The target is a DeoR family transcriptional regulator from Lactobacillaceae.

Target sequence: MLTIERYKFIKSEIDKYGYVKVQDICHELNISESTVRRDLQQLEADGELLRVHGGAQSIQLLKVEENLEEKSSLNMLNKTAVAKVASELIQPDNVIFLDAGSTTFAMIPYLKTVKNLTVVTNGVNHALALAEHNIKTIVIGGQVKANTKAIVGAESIKTINNLQFDLVFLGMNSINLDFGFSTPDPEEAAIKLAAINQSKQTYVLADQSKFNQVSFVKVADLNRATIITDKLATDDFKNYKTKTKIQEVQQ

Starting binder sequence: SDGYTPEEIREMRIWLRQKLKRLRERKRRTGEAVPDDEAAIYMLLLHFLSNFMPFEEFMENMDLLEDIQ

Structure prediction before any mutation:
């Protein structure tokens, strides 16, 4: 096998998987470990990869990791702080509704220690994750929205209307002083409102980007839920606090 | 969509799968699970990336996430 063909394979594996093991290269190309080590040494010298113990890794994925740490450290830490605070509201023996959203999805690792918890969800991915964590899960049946993986429709509403929840946790696309809570999809809006109507305590989990926005379909007035959010500008916090309970999470 | 290029999305998908596999290997070797706060970060990433990955990749990442906890 020509050197250029070996290099092409190694670079292709790095591009595809971000990492390659010496043993895997030896096996796939049927070549000696010494040949692989020379190839990796040369490719590293050429600036094509980084050698590590037992293999090589992508220079590009190291940049991805650095960018994720820089871009996501504030936003992801804030979202996980909201998810953690929301999770702490749940008591043993509760029956809760989890909406199909990112912050409710991030709640799931915190829920595995809640004794005798039952979770009702319309999120396909939420149902899978809850089941993987051995949490008692009831999935609302209906039609699946491909982009959000939310289950919606008339049968979903009918099922929700026959249930009672101790707590409801909702994602939201837009929060506005005058229009209230809103989302782009009428069918998703209907699910959120149905869940609100079946609980005494509803929590909307949000970040600052959702405030002072309006989406196509109103879900409910602001007084129908407590808002849990990351930091807000001081004036926004003051204004929204006049409309409903709002909790700003520190992290 | 969220200010990431298709190439950045592909790289993030690869990064996540490799990160979770390494954490599973570490847990199998040491018995040390990832903290819930760290797992929640990976859940956020998986939720975001789920719209850009095949179902089989999503399921693999879900299994890996449970395994590391």
């Amino acid at each position: 096998m020509l050197t250029i063909e070996r290099y092409k394979f190694i670079k292709s594996e790095i591009d595809k998987y971000g990492y390659v093991k010496v043993q895997d290269i030896c096996h796939e190309l049927n070549i000696s470990e010494s040949t692989v080590r020379r190839d990796l040494q040369q490719l590293e010298a050429d600036g094509e990869l980084l050698r590590v113990h037992g293999g090589a890794q992508s220079i590009q994925l190291l940049k991805v990791e650095e960018n994720l740490e820089e871009k996501s450290s504030l936003n992801m830490l804030n979202k996980t702080a909201v998810a953690k605070v929301a999770s702490e509201l749940i008591q043993p023996d509760n029956v809760i509704f989890l909406d199909a959203g990112s912050t409710t999805f991030a709640m799931i690792p915190y829920l595995k220690t809640v004794k005798n918890l039952t979770v009702v969800t319309n999120g396909v991915n939420h149902a899978l994750a809850l089941a993987e964590h051995n949490i008692k899960t009831i999935v609302i049946g209906g039609q699946v929205k491909a982009n959000t993986k939310a289950i919606v429709g008339a049968e979903s509403i009918k099922t929700i209307n026959n249930l009672q929840f101790d707590l409801v946790f909702l994602g939201m696309n837009s929060i506005n002083l005058d229009f209230g809570f809103s989302t782009p999809d009428p069918e998703e809006a209907a699910i959120k409102l149905a869940a609100i109507n079946q609980s005494k305590q509803t929590y909307v989990l949000a970040d600052q980007s959702k405030f002072n926005q309006v989406s196509f379909v109103k879900v409910a007035d602001l007084n129908r839920a407590t808002i849990i959010t990351d930091k807000l500008a001081t004036d926004d916090f003051k204004n929204y606090k006049t409309k409903t309970k709002i909790q700003e999470v520190q992290q | 969509s969220d200010g990431y290029t298709p190439e950045e999305i592909r790289e993030m998908r690869i990064w996540l799968r490799q990160k979770l596999k390494r954490l599973r290997e570490r847990k199998r070797r040491t018995g040390e699970a990832v903290p819930d706060d760290e797992a929640a970060i990976y859940m956020l990433l998986l939720h975001f990336l789920s719209n850009f990955m095949p179902f089989e990749e999503f399921m693999e990442n879900m299994d890996l996430l449970e395994d590391i906890q």

Every structure and binding outcome here is a computed prediction, not a measurement.

True or false: compared with the parent sequence (the best binder so far), D2T changes binding very little.

Prediction: False; binding improves, and D2T is kept. Neither aspartate nor threonine at this loop position stays in contact with the target. Binder W15 gains packing against target L61, but any link to the edit is unclear.

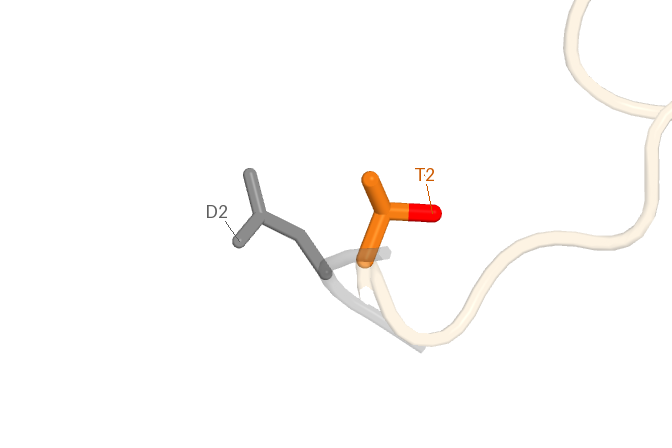
D2T, with the old side chain gray and the new one orange; target residues, blue in other close-ups, are too distant to appear. Each close-up shows one of several predicted models, with close polar atoms joined by dashes; the text goes by what most predictions agree on, which may be fewer bonds.

Is the Q18R design a stronger or weaker binder than the parent sequence?

Prediction: Weaker, so Q18 stays. In helix 1, glutamine rests against target Y19. Arginine keeps that contact, reaches target L61 and hydrogen-bonds to Q57. However, binder W15 loses target V64, suggesting that the longer side chain disturbs nearby packing.

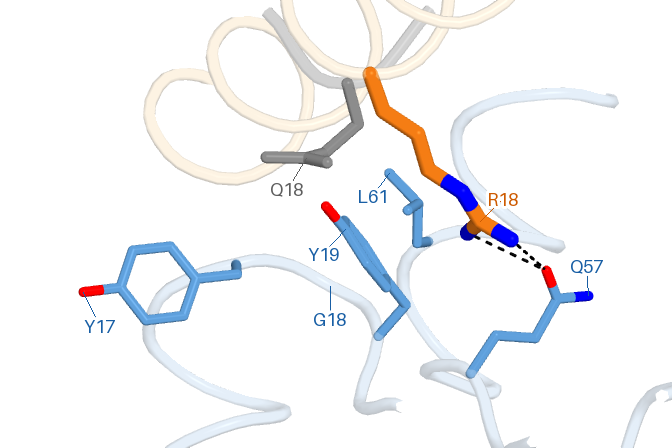
Q18R beside target Y17, G18, Y19, Q57 and L61.

If the M12F design were built, would it bind better than the parent sequence?

Prediction: Probably not; it would fall short. This helix 1 methionine only grazes target V64 and L68, while phenylalanine packs against both. Far away, binder Q69 loses target P109, but the local contacts do not explain the decline.

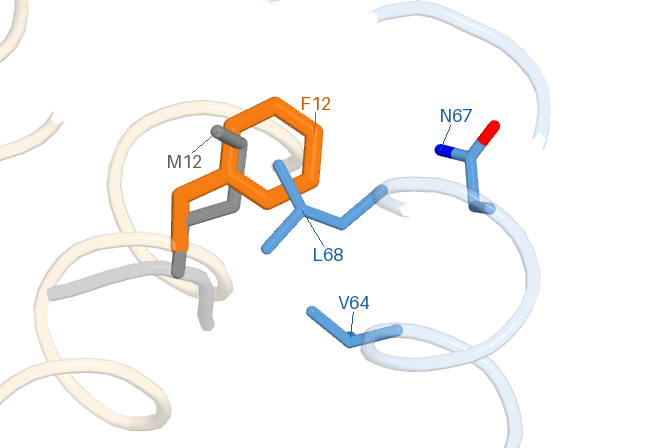
M12F with target V64, N67 and L68.

True or false: adding M43V and N51M to the parent sequence changes binding very little.

Prediction: False; binding deteriorates sharply. Binder M43, in helix 2, lies against target F105, I108 and P109, while binder N51, in a loop, hydrogen-bonds to target K149 and the N147 backbone. Valine has less reach, and methionine lacks asparagine's amide. Either could matter, but the edited binder cannot be placed reliably on the target.

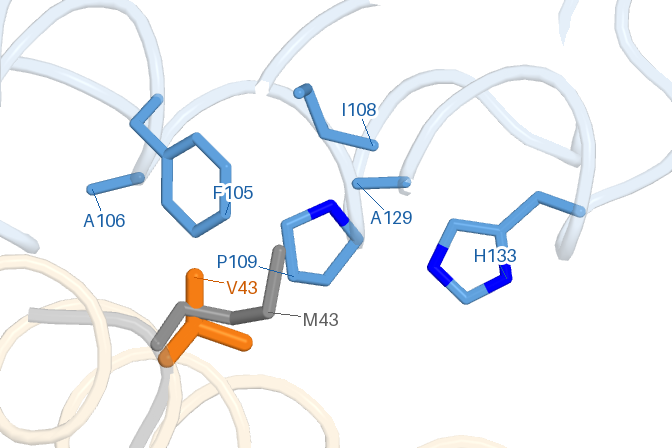
M43V near target F105, I108 and P109.

Does L45F make a stronger or weaker binder than the parent sequence?

Prediction: Much weaker. This helix 2 leucine touches target M76, and phenylalanine touches both M76 and L68. The ring may fit poorly, though the contacts alone do not account for so large a drop.

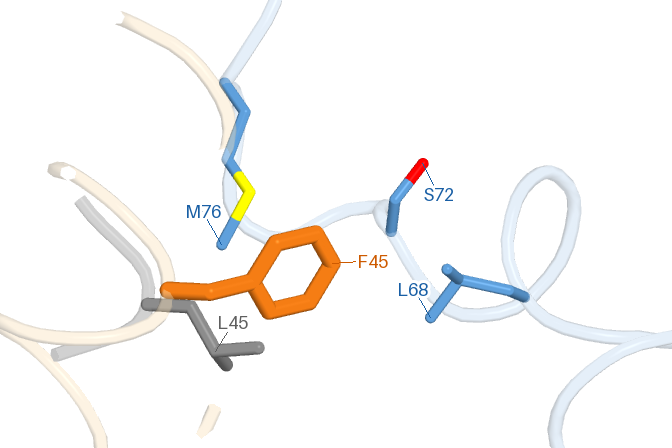
L45F with target L68, S72 and M76.

Assuming the I14W design were built, would it beat the parent sequence at binding?

Prediction: Probably not; it would fall far short. Isoleucine in helix 1 packs against target Y17 and L61, whereas tryptophan finds no lasting contact. Binder R10 also loses its hydrogen bond to the target D15 backbone, and binder Q18 leaves target Y19. The bulky ring plausibly displaces this stretch of helix.

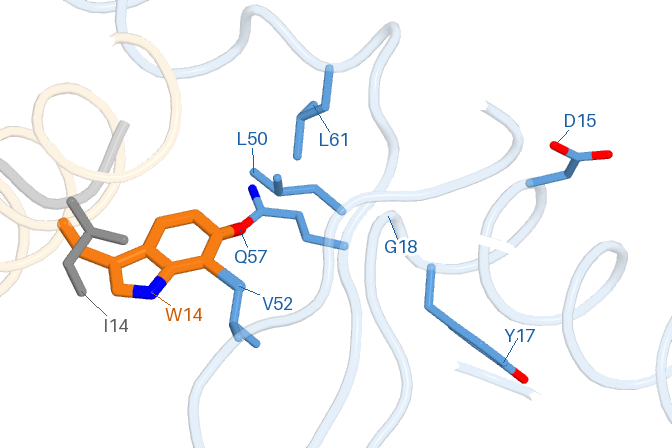
I14W near target D15, Y17 and L61.

True or false: H47V with E66Y binds much like the parent sequence.

Prediction: False; binding deteriorates greatly. Binder H47, in helix 2, sits against target S102 and F105, and binder E66, in helix 3, lies beside the like-charged target E132. Losing the histidine's packing may be costly, but the new binding arrangement is uncertain and neither edit can be blamed alone.

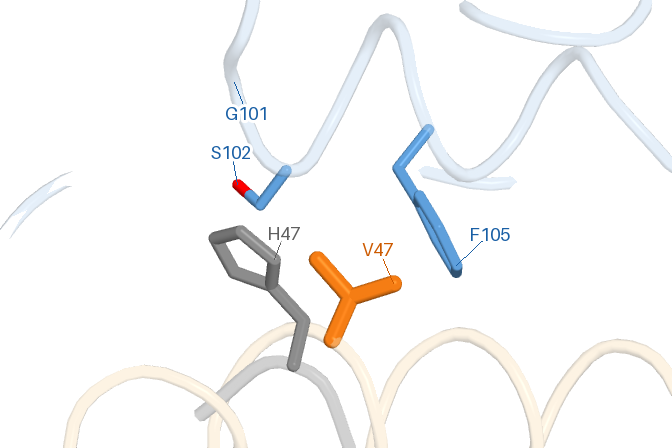
H47V beside target G101, S102 and F105.

Is the design with Q18V and I41K a stronger or weaker binder than the parent sequence?

Prediction: Stronger, and both edits carry forward. Valine keeps target Y19 and adds G18 and L61, so a compact nonpolar group appears to suit this patch. In helix 2, lysine only brushes target M76, L77 and T80, as isoleucine does. Binder E11 also gains a hydrogen bond to target Q60, and binder K19 a salt bridge to target E65. The two edits' contributions cannot be separated.

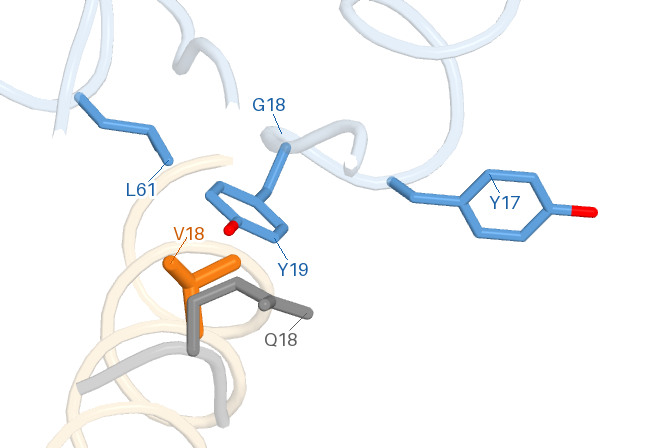
Q18V with target Y17, G18, Y19 and L61.

If built, would the M43Y design outperform the parent sequence at binding?

Prediction: Probably not; they would be even, so M43 stays. Tyrosine preserves methionine's packing against target F105, I108 and P109 and adds a hydrogen bond to H133. Binder D37 and K41 gain packing, but binder A40 loses target A106, so the changes may cancel.

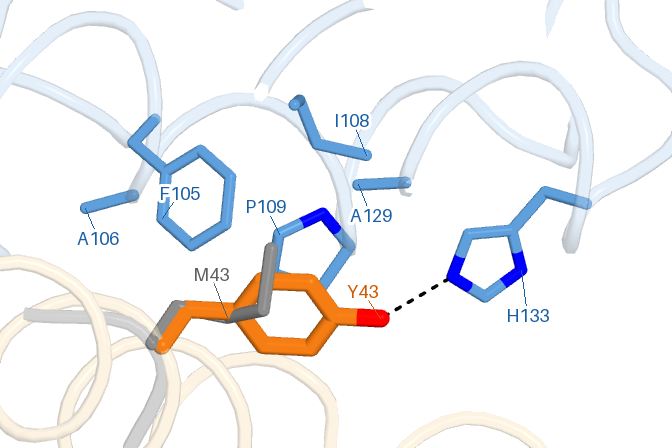
M43Y among target F105, I108, P109 and H133.

True or false: relative to the parent sequence, M62V has little effect on binding.

Prediction: False; binding improves, and M62V is kept. In helix 3, methionine contacts target A129, while valine contacts both A129 and E132. Binder L46 and F58 now meet target F105, and binder M12 meets target L68. The shorter side chain may let the helices settle closer.

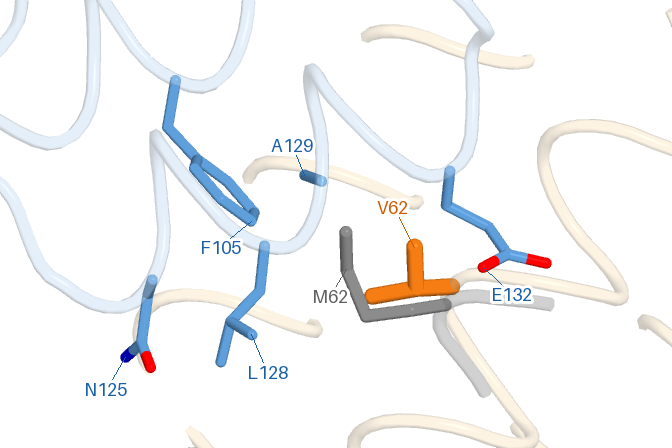
M62V near target F105, A129 and E132.

Do N51Q and V62N together make a stronger or weaker binder than the parent sequence?

Prediction: Weaker. Glutamine, just one methylene longer than asparagine, loses the loop's hydrogen bonds to target N147 and K149. At binder position 62, polar asparagine retains target A129 but loses E132. Either loss could contribute.

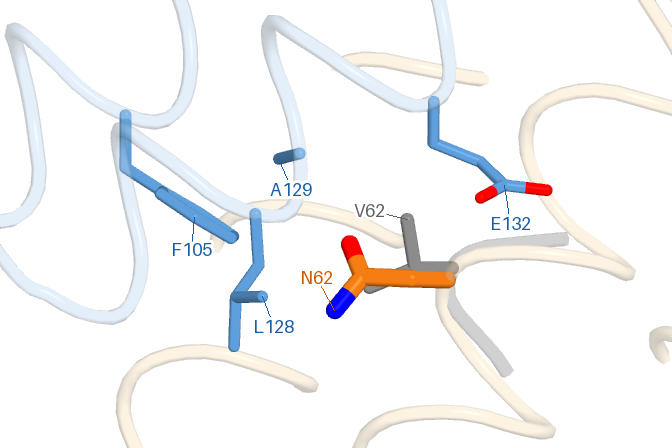
V62N with target F105, L128, A129 and E132.

Assuming the R22I design were built, would it bind better than the parent sequence?

Prediction: Probably not; they would be level, and R22 stays. Both side chains reach from helix 1 to target V52, so the charge seems dispensable. Binder R29 gains a hydrogen bond to target H53, perhaps offsetting contacts lost by binder R10 and I14.

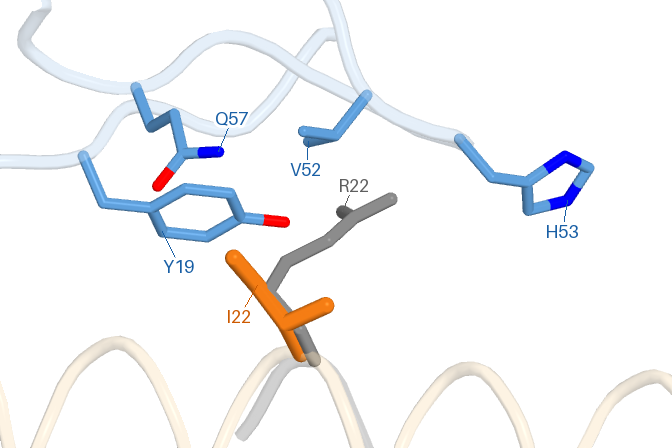
R22I beside target Y19, V52, H53 and Q57.

True or false: adding D63R and E66R to the parent sequence changes binding very little.

Prediction: False; binding improves, and both edits are kept. In helix 3, binder D63 sits near the similarly negative target E132, while binder E66 pairs with target K112 and touches H133. The K112 pairing goes, but both arginines form salt bridges with E132. Turning repulsion into attraction likely explains the pair's gain.

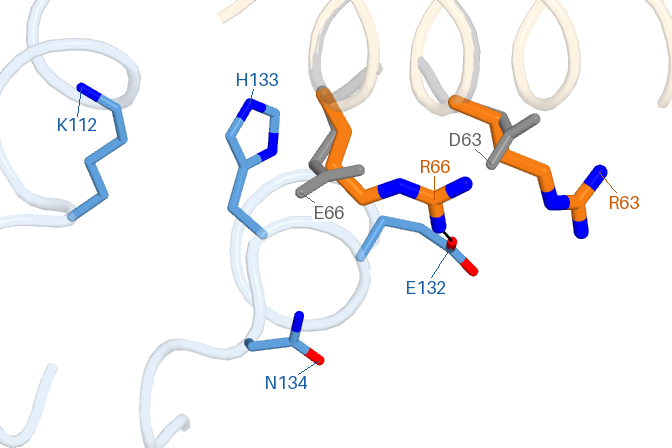
D63R and E66R with target K112, E132 and H133.

Is the design with A39M and Q69V a stronger or weaker binder than the parent sequence?

Prediction: Weaker. In helix 2, methionine touches target P109 just as alanine does. At the binder's tail, valine retains target K112 but cannot make glutamine's hydrogen bonds to target H133 and the P109 backbone. That loss is a plausible cause, although neither edit is tested alone.

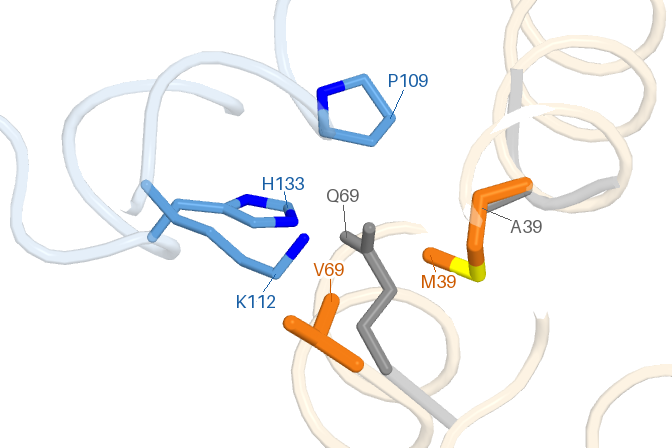
A39M and Q69V near target P109, K112 and H133.

If the L44Y design were built, would it beat the parent sequence at binding?

Prediction: Probably not; they would tie, so L44 stays. Both side chains pack from helix 2 against target K79, S102 and A106, with tyrosine exchanging M76 for T103. Binder H47 gains a hydrogen bond to target S102, while binder Q69 loses its bond to target P109. The site seems to tolerate a ring without rewarding it.

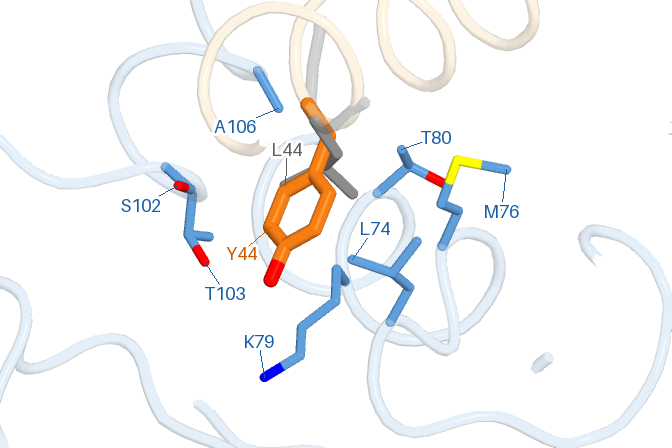
L44Y among target M76, K79, S102, T103 and A106.

True or false: compared with the parent sequence, R66T changes binding very little.

Prediction: True, and R66 stays. Threonine keeps arginine's packing against target E132 and H133 but gives up the salt bridge. That bridge appears optional, perhaps because binder R63 already pairs with target E132.

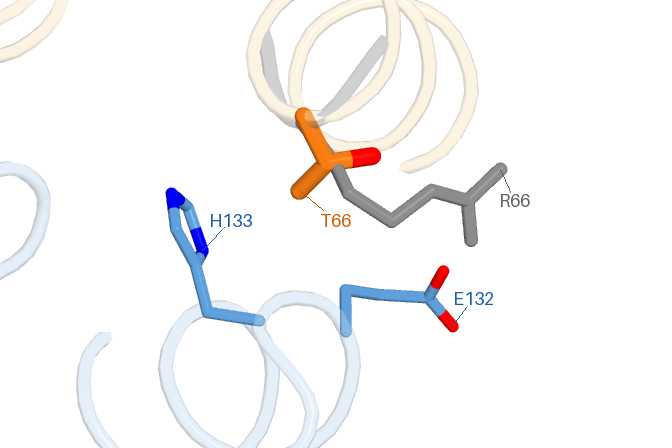
R66T beside target E132 and H133.

The best design overall carries D2T, Q18V, I41K, M62V, D63R and E66R. Its interface is modeled with confidence, and it is predicted to bind far better than the starting binder.

Final binder sequence: STGYTPEEIREMRIWLRVKLKRLRERKRRTGEAVPDDEAAKYMLLLHFLSNFMPFEEFMENVRLLRDIQ

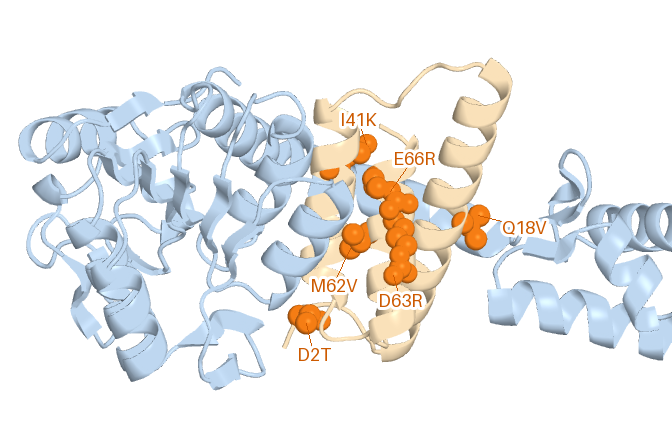
The final complex, with the target pale blue, the binder pale orange and side chains that differ from the start as orange spheres.

The predictions favor closely fitted nonpolar side chains: binder I14, W15 and V18 around target L61, and binder M43, L44, L46, F58 and V62 across target F105, A106 and A129. Tyrosine is tolerated at binder positions 43 and 44, but the aromatic replacements at 12, 14 and 45 are disfavored, as is arginine at 18.

Around this core, they favor keeping binder H47 and the hydrogen-bonding amides N51 and Q69, though that evidence comes from paired edits. Facing target E132, they favor replacing the binder's acidic pair with arginine at 63 and either arginine or threonine at 66.